# Nanobody replacements at the surface of a YdhG-like protein

Target, a bacterial YdhG-like domain-containing protein: MTELLATLDHPHKAGIERLRALILGLDRRITEAIKWNAPSFRLDDHFATFRLYPPKNIQLILHTGATAKSNTRAFAIDDPEGLLAWPASDRCVLTLASAEELASHEAAVLGIVRQWIAQL

Starting binder, a 116-residue nanobody: QVQLQESGGGLVQAGGSLRLSCVASGRTDSIDAEVWFRQAPGKERKFVAAIEDGEPYYAESVKGRFTISRDNAKNTVHLQMNSLKPEDTAVYYCHSQGADFYNQYWGKGTQVTVSS

Predicted structure:
Amino acid sequence: MTELLATLDHPHKAGIERLRALILGLDRRITEAIKWNAPSFRLDDHFATFRLYPPKNIQLILHTGATAKSNTRAFAIDDPEGLLAWPASDRCVLTLASAEELASHEAAVLGIVRQWIAQL
Amino acid sequence: QVQLQESGGGLVQAGGSLRLSCVASGRTDSIDAEVWFRQAPGKERKFVAAIEDGEPYYAESVKGRFTISRDNAKNTVHLQMNSLKPEDTAVYYCHSQGADFYNQYWGKGTQVTVSS
């Protein structure tokens, strides 16, 4: 994890590093690893993974594991600021245009991730 | 579901040019973005260029020298590499990302060697 971030050539690296720190701060049980060539976070299985490329913004995929599960759950997340897109009922994408947008929405972002974790 | 095949690698002198191609086959209507990575011996795989919805993105080290483009009719992404340097020597990998963010596809890679 740390080596990938240290060598990362991404215009939003600072925002990615900040969001990483915020996620790790949510719960001591959260661990980090590399998955899909990107920083990823686990409790029992992976639940959040960055989408680094194309490097246009900050994207975090909220999901239920490294591989598709046959018995999927529907998630219900309060998203009053409209930060999420939902390609599936058990998979969503949190998108922030920049570190500045992250700073303006930190409480909403953490609220989304907390809700996701609670429903895992 | 999607198969990727790179071509166009080879040996070239510094200052020369190569054109890489990546042809996608299978369920290609599910592809959202195409990305080129490269990996030099003993190094981590590094981002080179990407294209999404016709919009190109480049690593700083290749801006102005490399051009990514997509031929939708042939399901092919090209990487035109000009003004090549010895530090561009690497295996170049094509990578496709599906809109569901679960499906990610990699080619086998094509070797590019730039001699001084």

The site centred on the target's loop residues R51, Y53, P54, P55 and K56, with W36 and the strand residue I61 alongside. Binder framework residues F37 and F47 lay against target Y53, CDR2 covered the prolines, and CDR3 reached R51, I61 and W36. Numbering is sequential along each chain, without antibody conventions.

All structures and binding outcomes here were computed, and none was measured. Each step made replacements in the incumbent, the best binder so far, and was compared with it.

## CDR3 and the surface around target I61

Step 1 combined A33V, F101Y and Y102I. Binder A33 had rested on target P54, F101 on target R51, I61 and V93, and Y102 on target T67 and A68. The variant's predicted binding was on par with the incumbent's, and it was not kept. V33 and Y101 retained the old partners, while I102 moved to target W36 and R91. The replacements may have been neutral or may have offset one another.

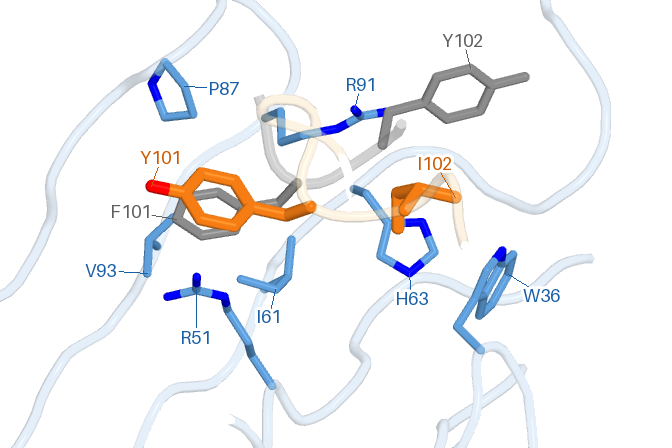
F101Y and Y102I near target W36, R51, I61 and R91, with old side chains in gray, new ones in orange and target residues in blue. Here and below, any dashes link polar atoms that lie close in one sampled model; only those that persist from model to model count as bonds in the text.

Step 2 made Q97M in CDR3, where glutamine had hydrogen-bonded to target R51 and the backbone of target Y53. With Q97M, the binder was predicted to bind more tightly, and it became the incumbent. M97 lay against target R51 and I61, and the backbone of binder F101 gained a hydrogen bond to target R91. A flexible, nonpolar side chain probably suited this spot because it costs less to bury than an amide.

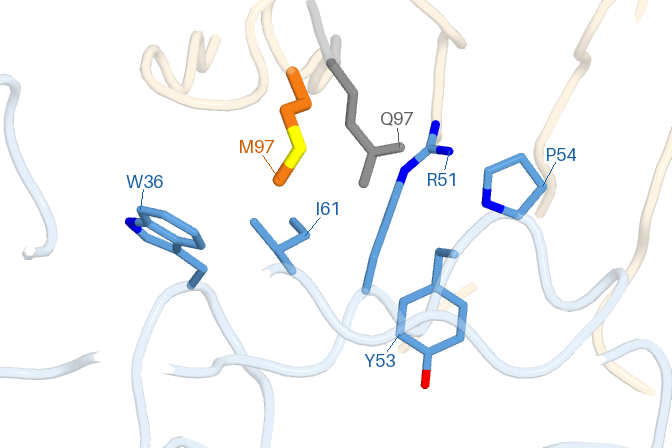
Q97M beside target R51, Y53 and I61.

Step 3 introduced D32Q, Y102D and Q104I. In the incumbent, D32 formed a salt bridge with target R51, Y102 touched target T67, A68 and R91, and Q104 lay on target W36. The modelled grip loosened. I104 stayed on the tryptophan, but Q32 only grazed the arginine and D102 found no lasting partner. Losing the salt bridge or the aromatic contact could each explain the decline.

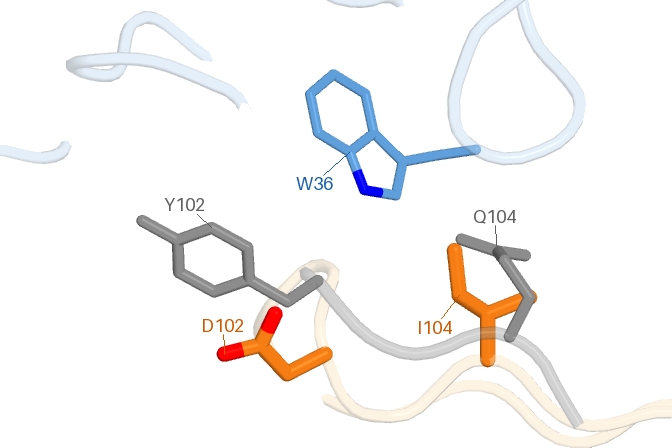
Y102D and Q104I near target W36, with the old binder laid onto the new pose.

Step 4 joined E34T, at a CDR1 position without steady target contact, to Y102I and Q104G, which removed the side chains lying on target T67, A68, R91 and W36. Predicted affinity decreased. I102 shifted to target W36, I61 and H63, while T34 and G104 made no stable contact. Glycine may also have made CDR3 more costly to order.

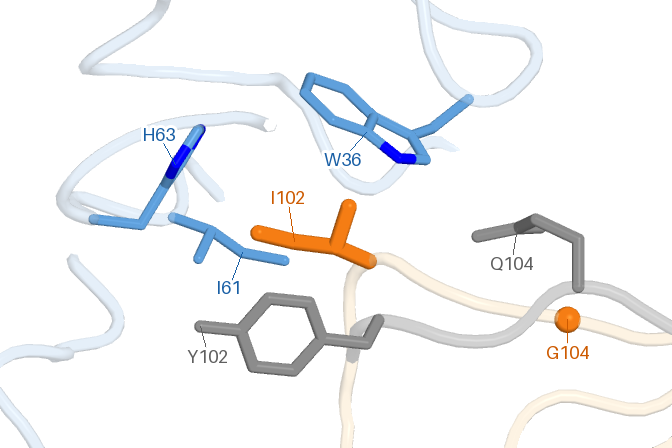
Y102I and Q104G near target W36, I61 and H63, with the old binder laid onto the new pose.

Step 5 replaced three aromatic residues through Y57R, F101D and Y102S. Y57 had covered target P54, P55 and K56, while F101 and Y102 had spanned the surface from target I61 to A68. This binder was predicted to engage the target far less tightly than the incumbent. No reliable pose emerged, so the new contacts were unknown. Exchanging so much ring surface for charged and polar groups plausibly undermined the interface.

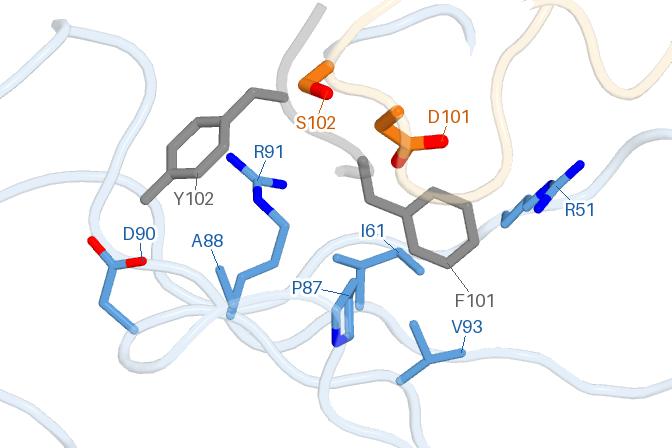
F101D and Y102S with target R51, I61, R91 and V93.

## The Y53–P54 loop and the CDR3 flank

Step 6 made D32E, A33F and E52Y. D32 had paired with target R51, and A33 and E52 had both touched target P54. The modelled complex appeared far less stable than the incumbent's. Yet E32 kept the salt bridge, Y52 stayed on the proline, and F33 spread over target R51, Y53 and P54. The contacts did not explain the loss, though two added rings may have crowded the loop.

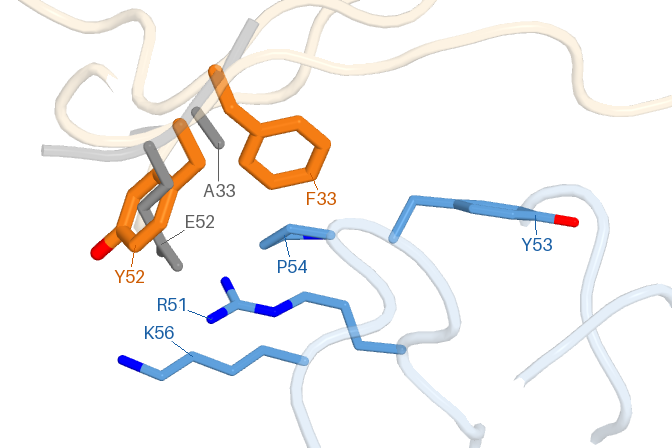
A33F and E52Y around target R51, Y53, P54 and K56.

Step 7 isolated Y102I, replacing the ring that lay on target T67, A68 and R91. Predicted binding was weaker than the incumbent's. I102 kept only the arginine contact, suggesting that the shorter, β-branched side chain gave up useful surface without finding a substitute.

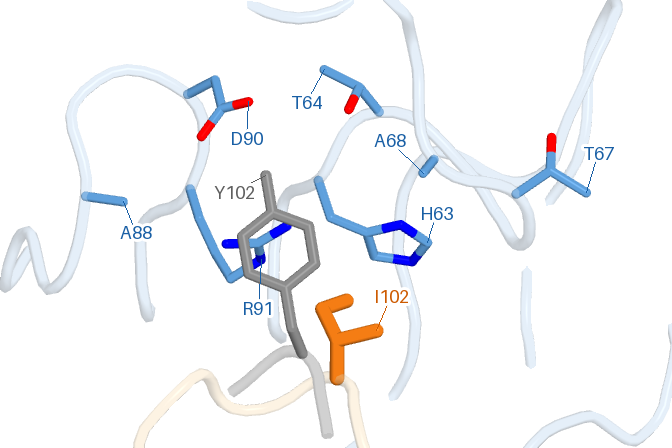
Y102I near target T67, A68 and R91.

Step 8 made V35T, altering a valine that rested against target Y53. With V35T, the binder was predicted to bind less tightly. T35 scarcely reached the ring. Threonine has nearly the shape of valine, so the likely cause was a hydroxyl where a methyl group had suited the nonpolar surroundings.

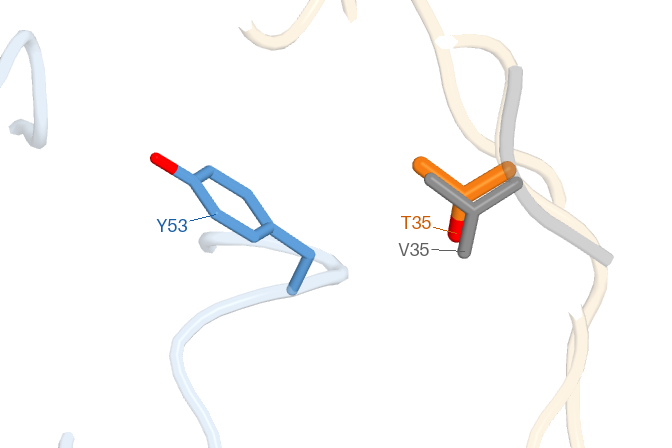
V35T beside target Y53.

Step 9 combined A50M, D100E and Y102Q. A50 had sat on target P54, D100 had brushed target P87 and R91, and Y102 had lain on target T67, A68 and R91. The predicted grip loosened greatly. M50 reached target Y53 and P54, and Q102 hydrogen-bonded to target W36 and G65, but the pose shifted. Binder D32 lost its salt bridge, and A33 and V35 left the loop. Methionine may have wedged the surfaces apart, although it was not tested alone.

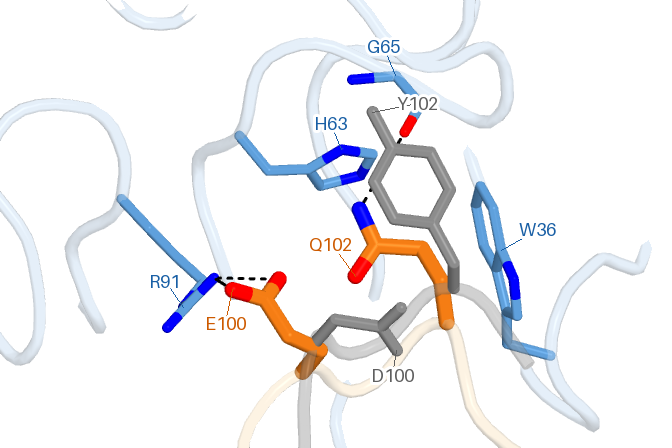
Y102Q and D100E near target W36, G65 and R91, with the old binder laid onto the new pose.

Step 10 rewrote adjacent CDR3 residues with D100G, F101R and Y102H. The aspartate had been peripheral, whereas the rings had covered target R51, I61, V93, T67, A68 and R91. Computed affinity decreased. R101 moved to target W36, H63 and G65, and G100 and H102 made only glancing contact. R101 also lay close to target R91, so charge repulsion may have compounded the loss of nonpolar packing.

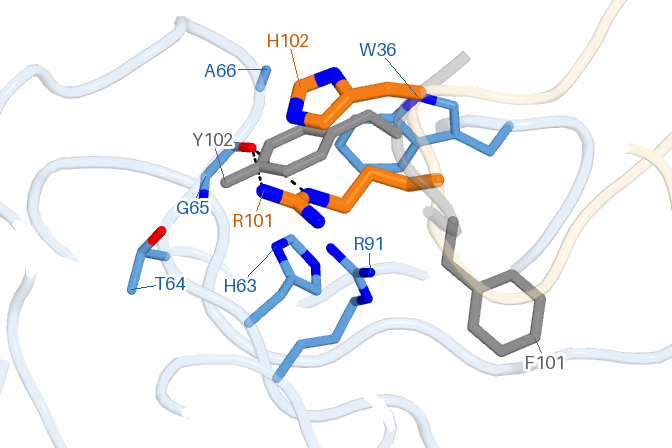
F101R and Y102H near target W36, H63, G65 and R91, with the old binder laid onto the new pose.

## CDR2 over the target's prolines

Step 11 made E52S. The glutamate had formed salt bridges with target R51 and K56 in the starting model, but in the incumbent it simply rested on target P54. The variant was predicted to engage the target about as tightly, and the incumbent stayed. S52 kept the proline contact, so neither length nor charge seemed essential here. The backbone hydrogen bond from binder F101 to target R91 disappeared without evident cost.

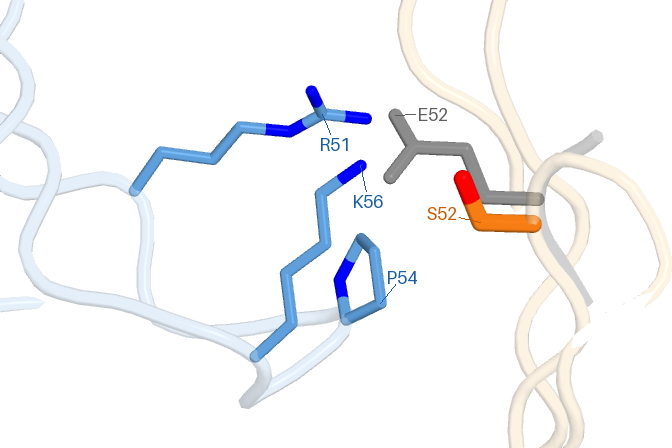
E52S beside target R51, P54 and K56.

Step 12 paired Y57A with Q104R. Y57 had stretched across target P54, P55 and K56, and Q104 had touched target W36. The modelled complex appeared less stable. R104 stayed on the tryptophan and hydrogen-bonded to its backbone, but A57 reached only P55. Aromatic rings stack well on proline, which made the missing tyrosine the likelier cause.

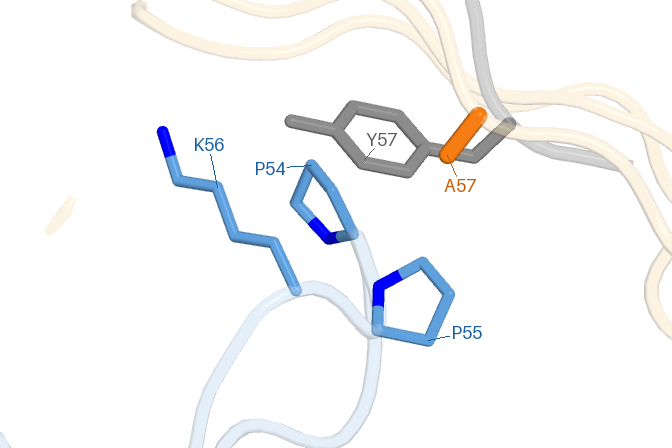
Y57A over target P54, P55 and K56.

## CDR1 and CDR3 on either side of target R51

Step 13 introduced A33L, D100I and Y102S. These positions had respectively rested on target P54, skimmed P87 and R91, and covered T67, A68 and R91. Predicted binding was weaker than the incumbent's. L33 added target Y53 and I100 settled on target P87 and R91, but S102 made little contact and binder D32 lost its salt bridge. The added nonpolar contacts apparently did not cover those losses.

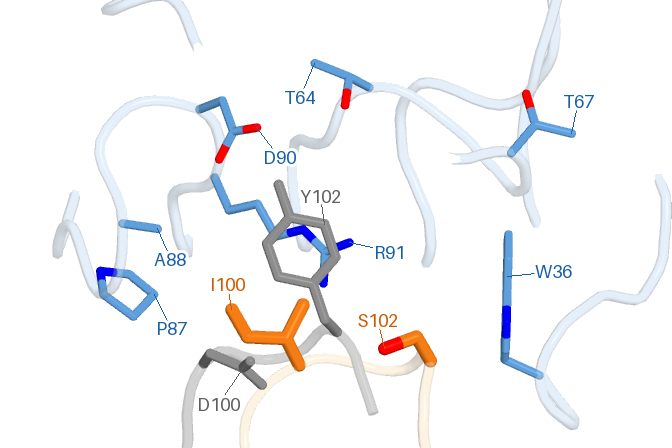
Y102S and D100I near target W36, T67, P87 and R91.

Step 14 made F101L and Y102I, exchanging the rings on target R51, I61, V93, T67, A68 and R91 for aliphatic side chains. The binder was predicted to bind less tightly. L101 held target I61 and V93 but lost R51, and I102 touched only target R91. Because Y102I alone had already been unfavorable, the leucine's share could not be assigned.

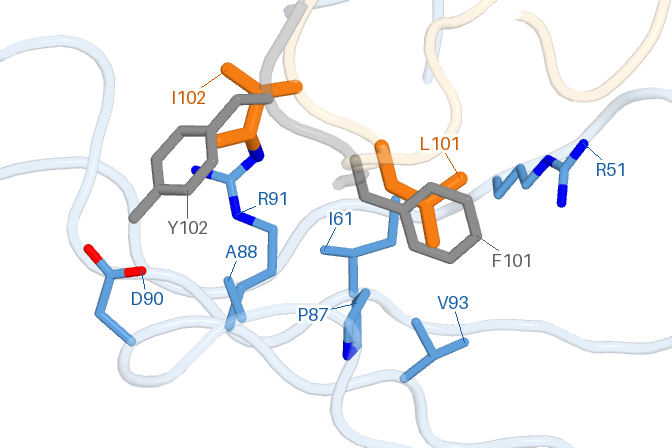
F101L and Y102I near target R51, I61, R91 and V93.

Step 15 tested A33F alone, enlarging the methyl group that sat on target P54. The modelled grip loosened. F33 touched target R51 as well as P54, while binder M97 lost target I61. The ring was probably too bulky for the space, and may have contributed to the decline in step 6.

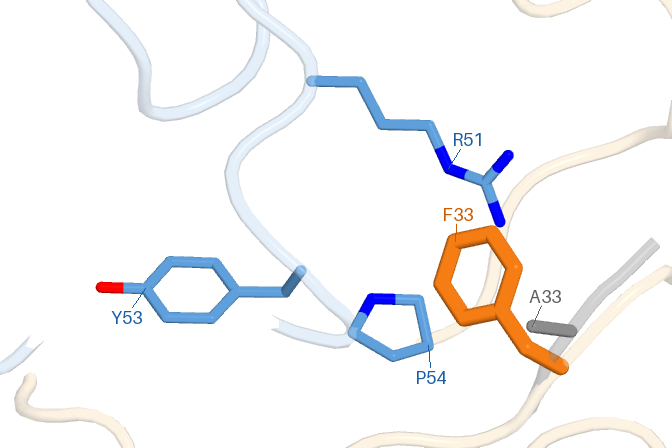
A33F beside target R51, Y53 and P54.

Step 16 combined A99P and Y102I. A99 had only brushed target P87, and Y102 had lain on target T67, A68 and R91. Predicted affinity decreased. P99 had no steady partner, and I102 turned to target W36 and H63, its backbone hydrogen-bonding to the tryptophan. Proline may have redirected CDR3, but Y102I could account for the decline by itself.

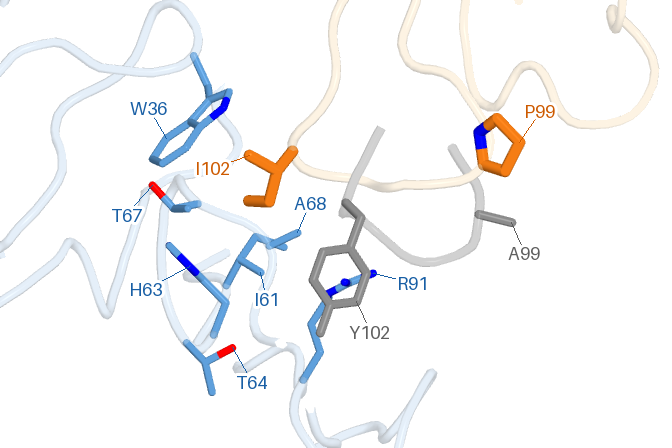
Y102I and A99P near target W36, H63, T67 and R91.

Step 17 made A33M, again replacing the alanine on target P54. This binder was predicted to engage the target less tightly than the incumbent. M33 only skimmed target R51, Y53 and P54. Even a flexible long side chain seemed unable to seat itself where alanine had fitted.

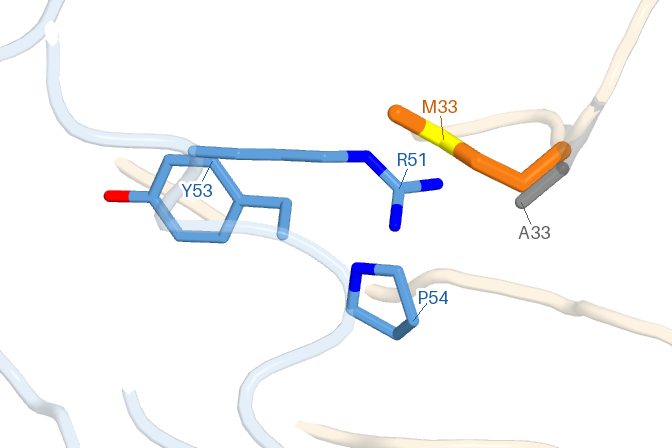
A33M beside target R51, Y53 and P54.

Step 18 paired A99K with N103D. A99 had grazed target P87, and N103 had lacked any steady contact. The modelled complex appeared more stable, and this variant became the incumbent. K99 touched target R51, P87 and V93 only lightly, and D103 stayed free of the target. However, binder D100 now formed a salt bridge with target R91, M97 moved from target I61 to Y53, and F101 from target R51 to W36. The pair probably acted indirectly by reshaping CDR3.

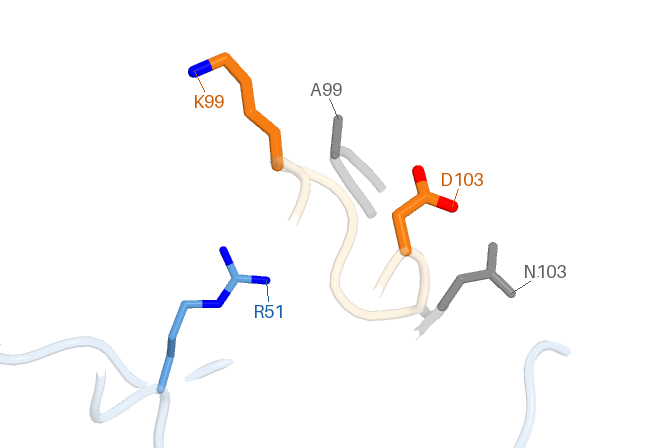
A99K and N103D with target R51.

Step 19 made A33V, E52Q and Y102L. In the new incumbent, A33 and E52 touched target P54, E52 also paired with target K56, and Y102 lay on target T67, A68 and R91 while hydrogen-bonding to the backbone of target G65. Predicted binding was stronger, and the replacements were kept. V33 and Q52 stayed on the proline, with Q52 hydrogen-bonding to the lysine. L102 settled against target W36 and A66, and binder Q104 gained packing and a hydrogen bond at W36. Closer enclosure of the tryptophan was a plausible reason, though no replacement was isolated.

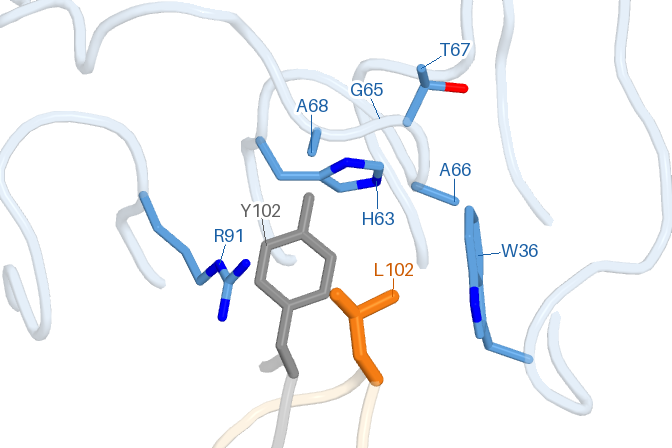
Y102L among target W36, A66, T67, A68 and R91.

## The assembled interface

The best design carried A33V, E52Q, Q97M, A99K, Y102L and N103D. It was predicted to bind far better than the starting binder, with a confidently modelled interface.

Its sequence: QVQLQESGGGLVQAGGSLRLSCVASGRTDSIDVEVWFRQAPGKERKFVAAIQDGEPYYAESVKGRFTISRDNAKNTVHLQMNSLKPEDTAVYYCHSMGKDFLDQYWGKGTQVTVSS

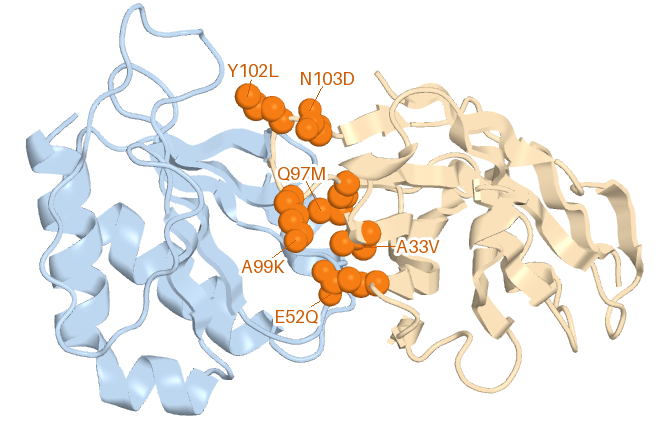
The whole final complex, with the target in pale blue, the binder in pale orange and side chains that differ from the start as orange spheres.

## What the target wanted from a binder

The predictions favored close, largely nonpolar cover of the target's Y53–P54–P55 loop. Binder F37, F47 and Y57 supplied rings, position 33 suited a small residue such as alanine or valine, and position 50 remained alanine. Methionine outperformed glutamine at 97, and valine outperformed threonine at 35. Position 52 accepted serine or glutamine in place of glutamate.

Around target W36 and I61, the predictions favored an aromatic residue at binder 101 and a substantial hydrophobic one at 102, either tyrosine or, in the final context, leucine, with Q104 alongside. Binder D32 and D100 supplied charge partners for target R51 and R91, and K99 with D103 helped as a pair despite little direct contact.

The changes to avoid were long or bulky side chains at 33, a hydroxyl at 35 and isoleucine alone at 102. Combinations that enlarged position 50, removed the ring at 57, or put charged or small polar residues at 101 and 102 were also disfavored, although their individual effects remained unresolved.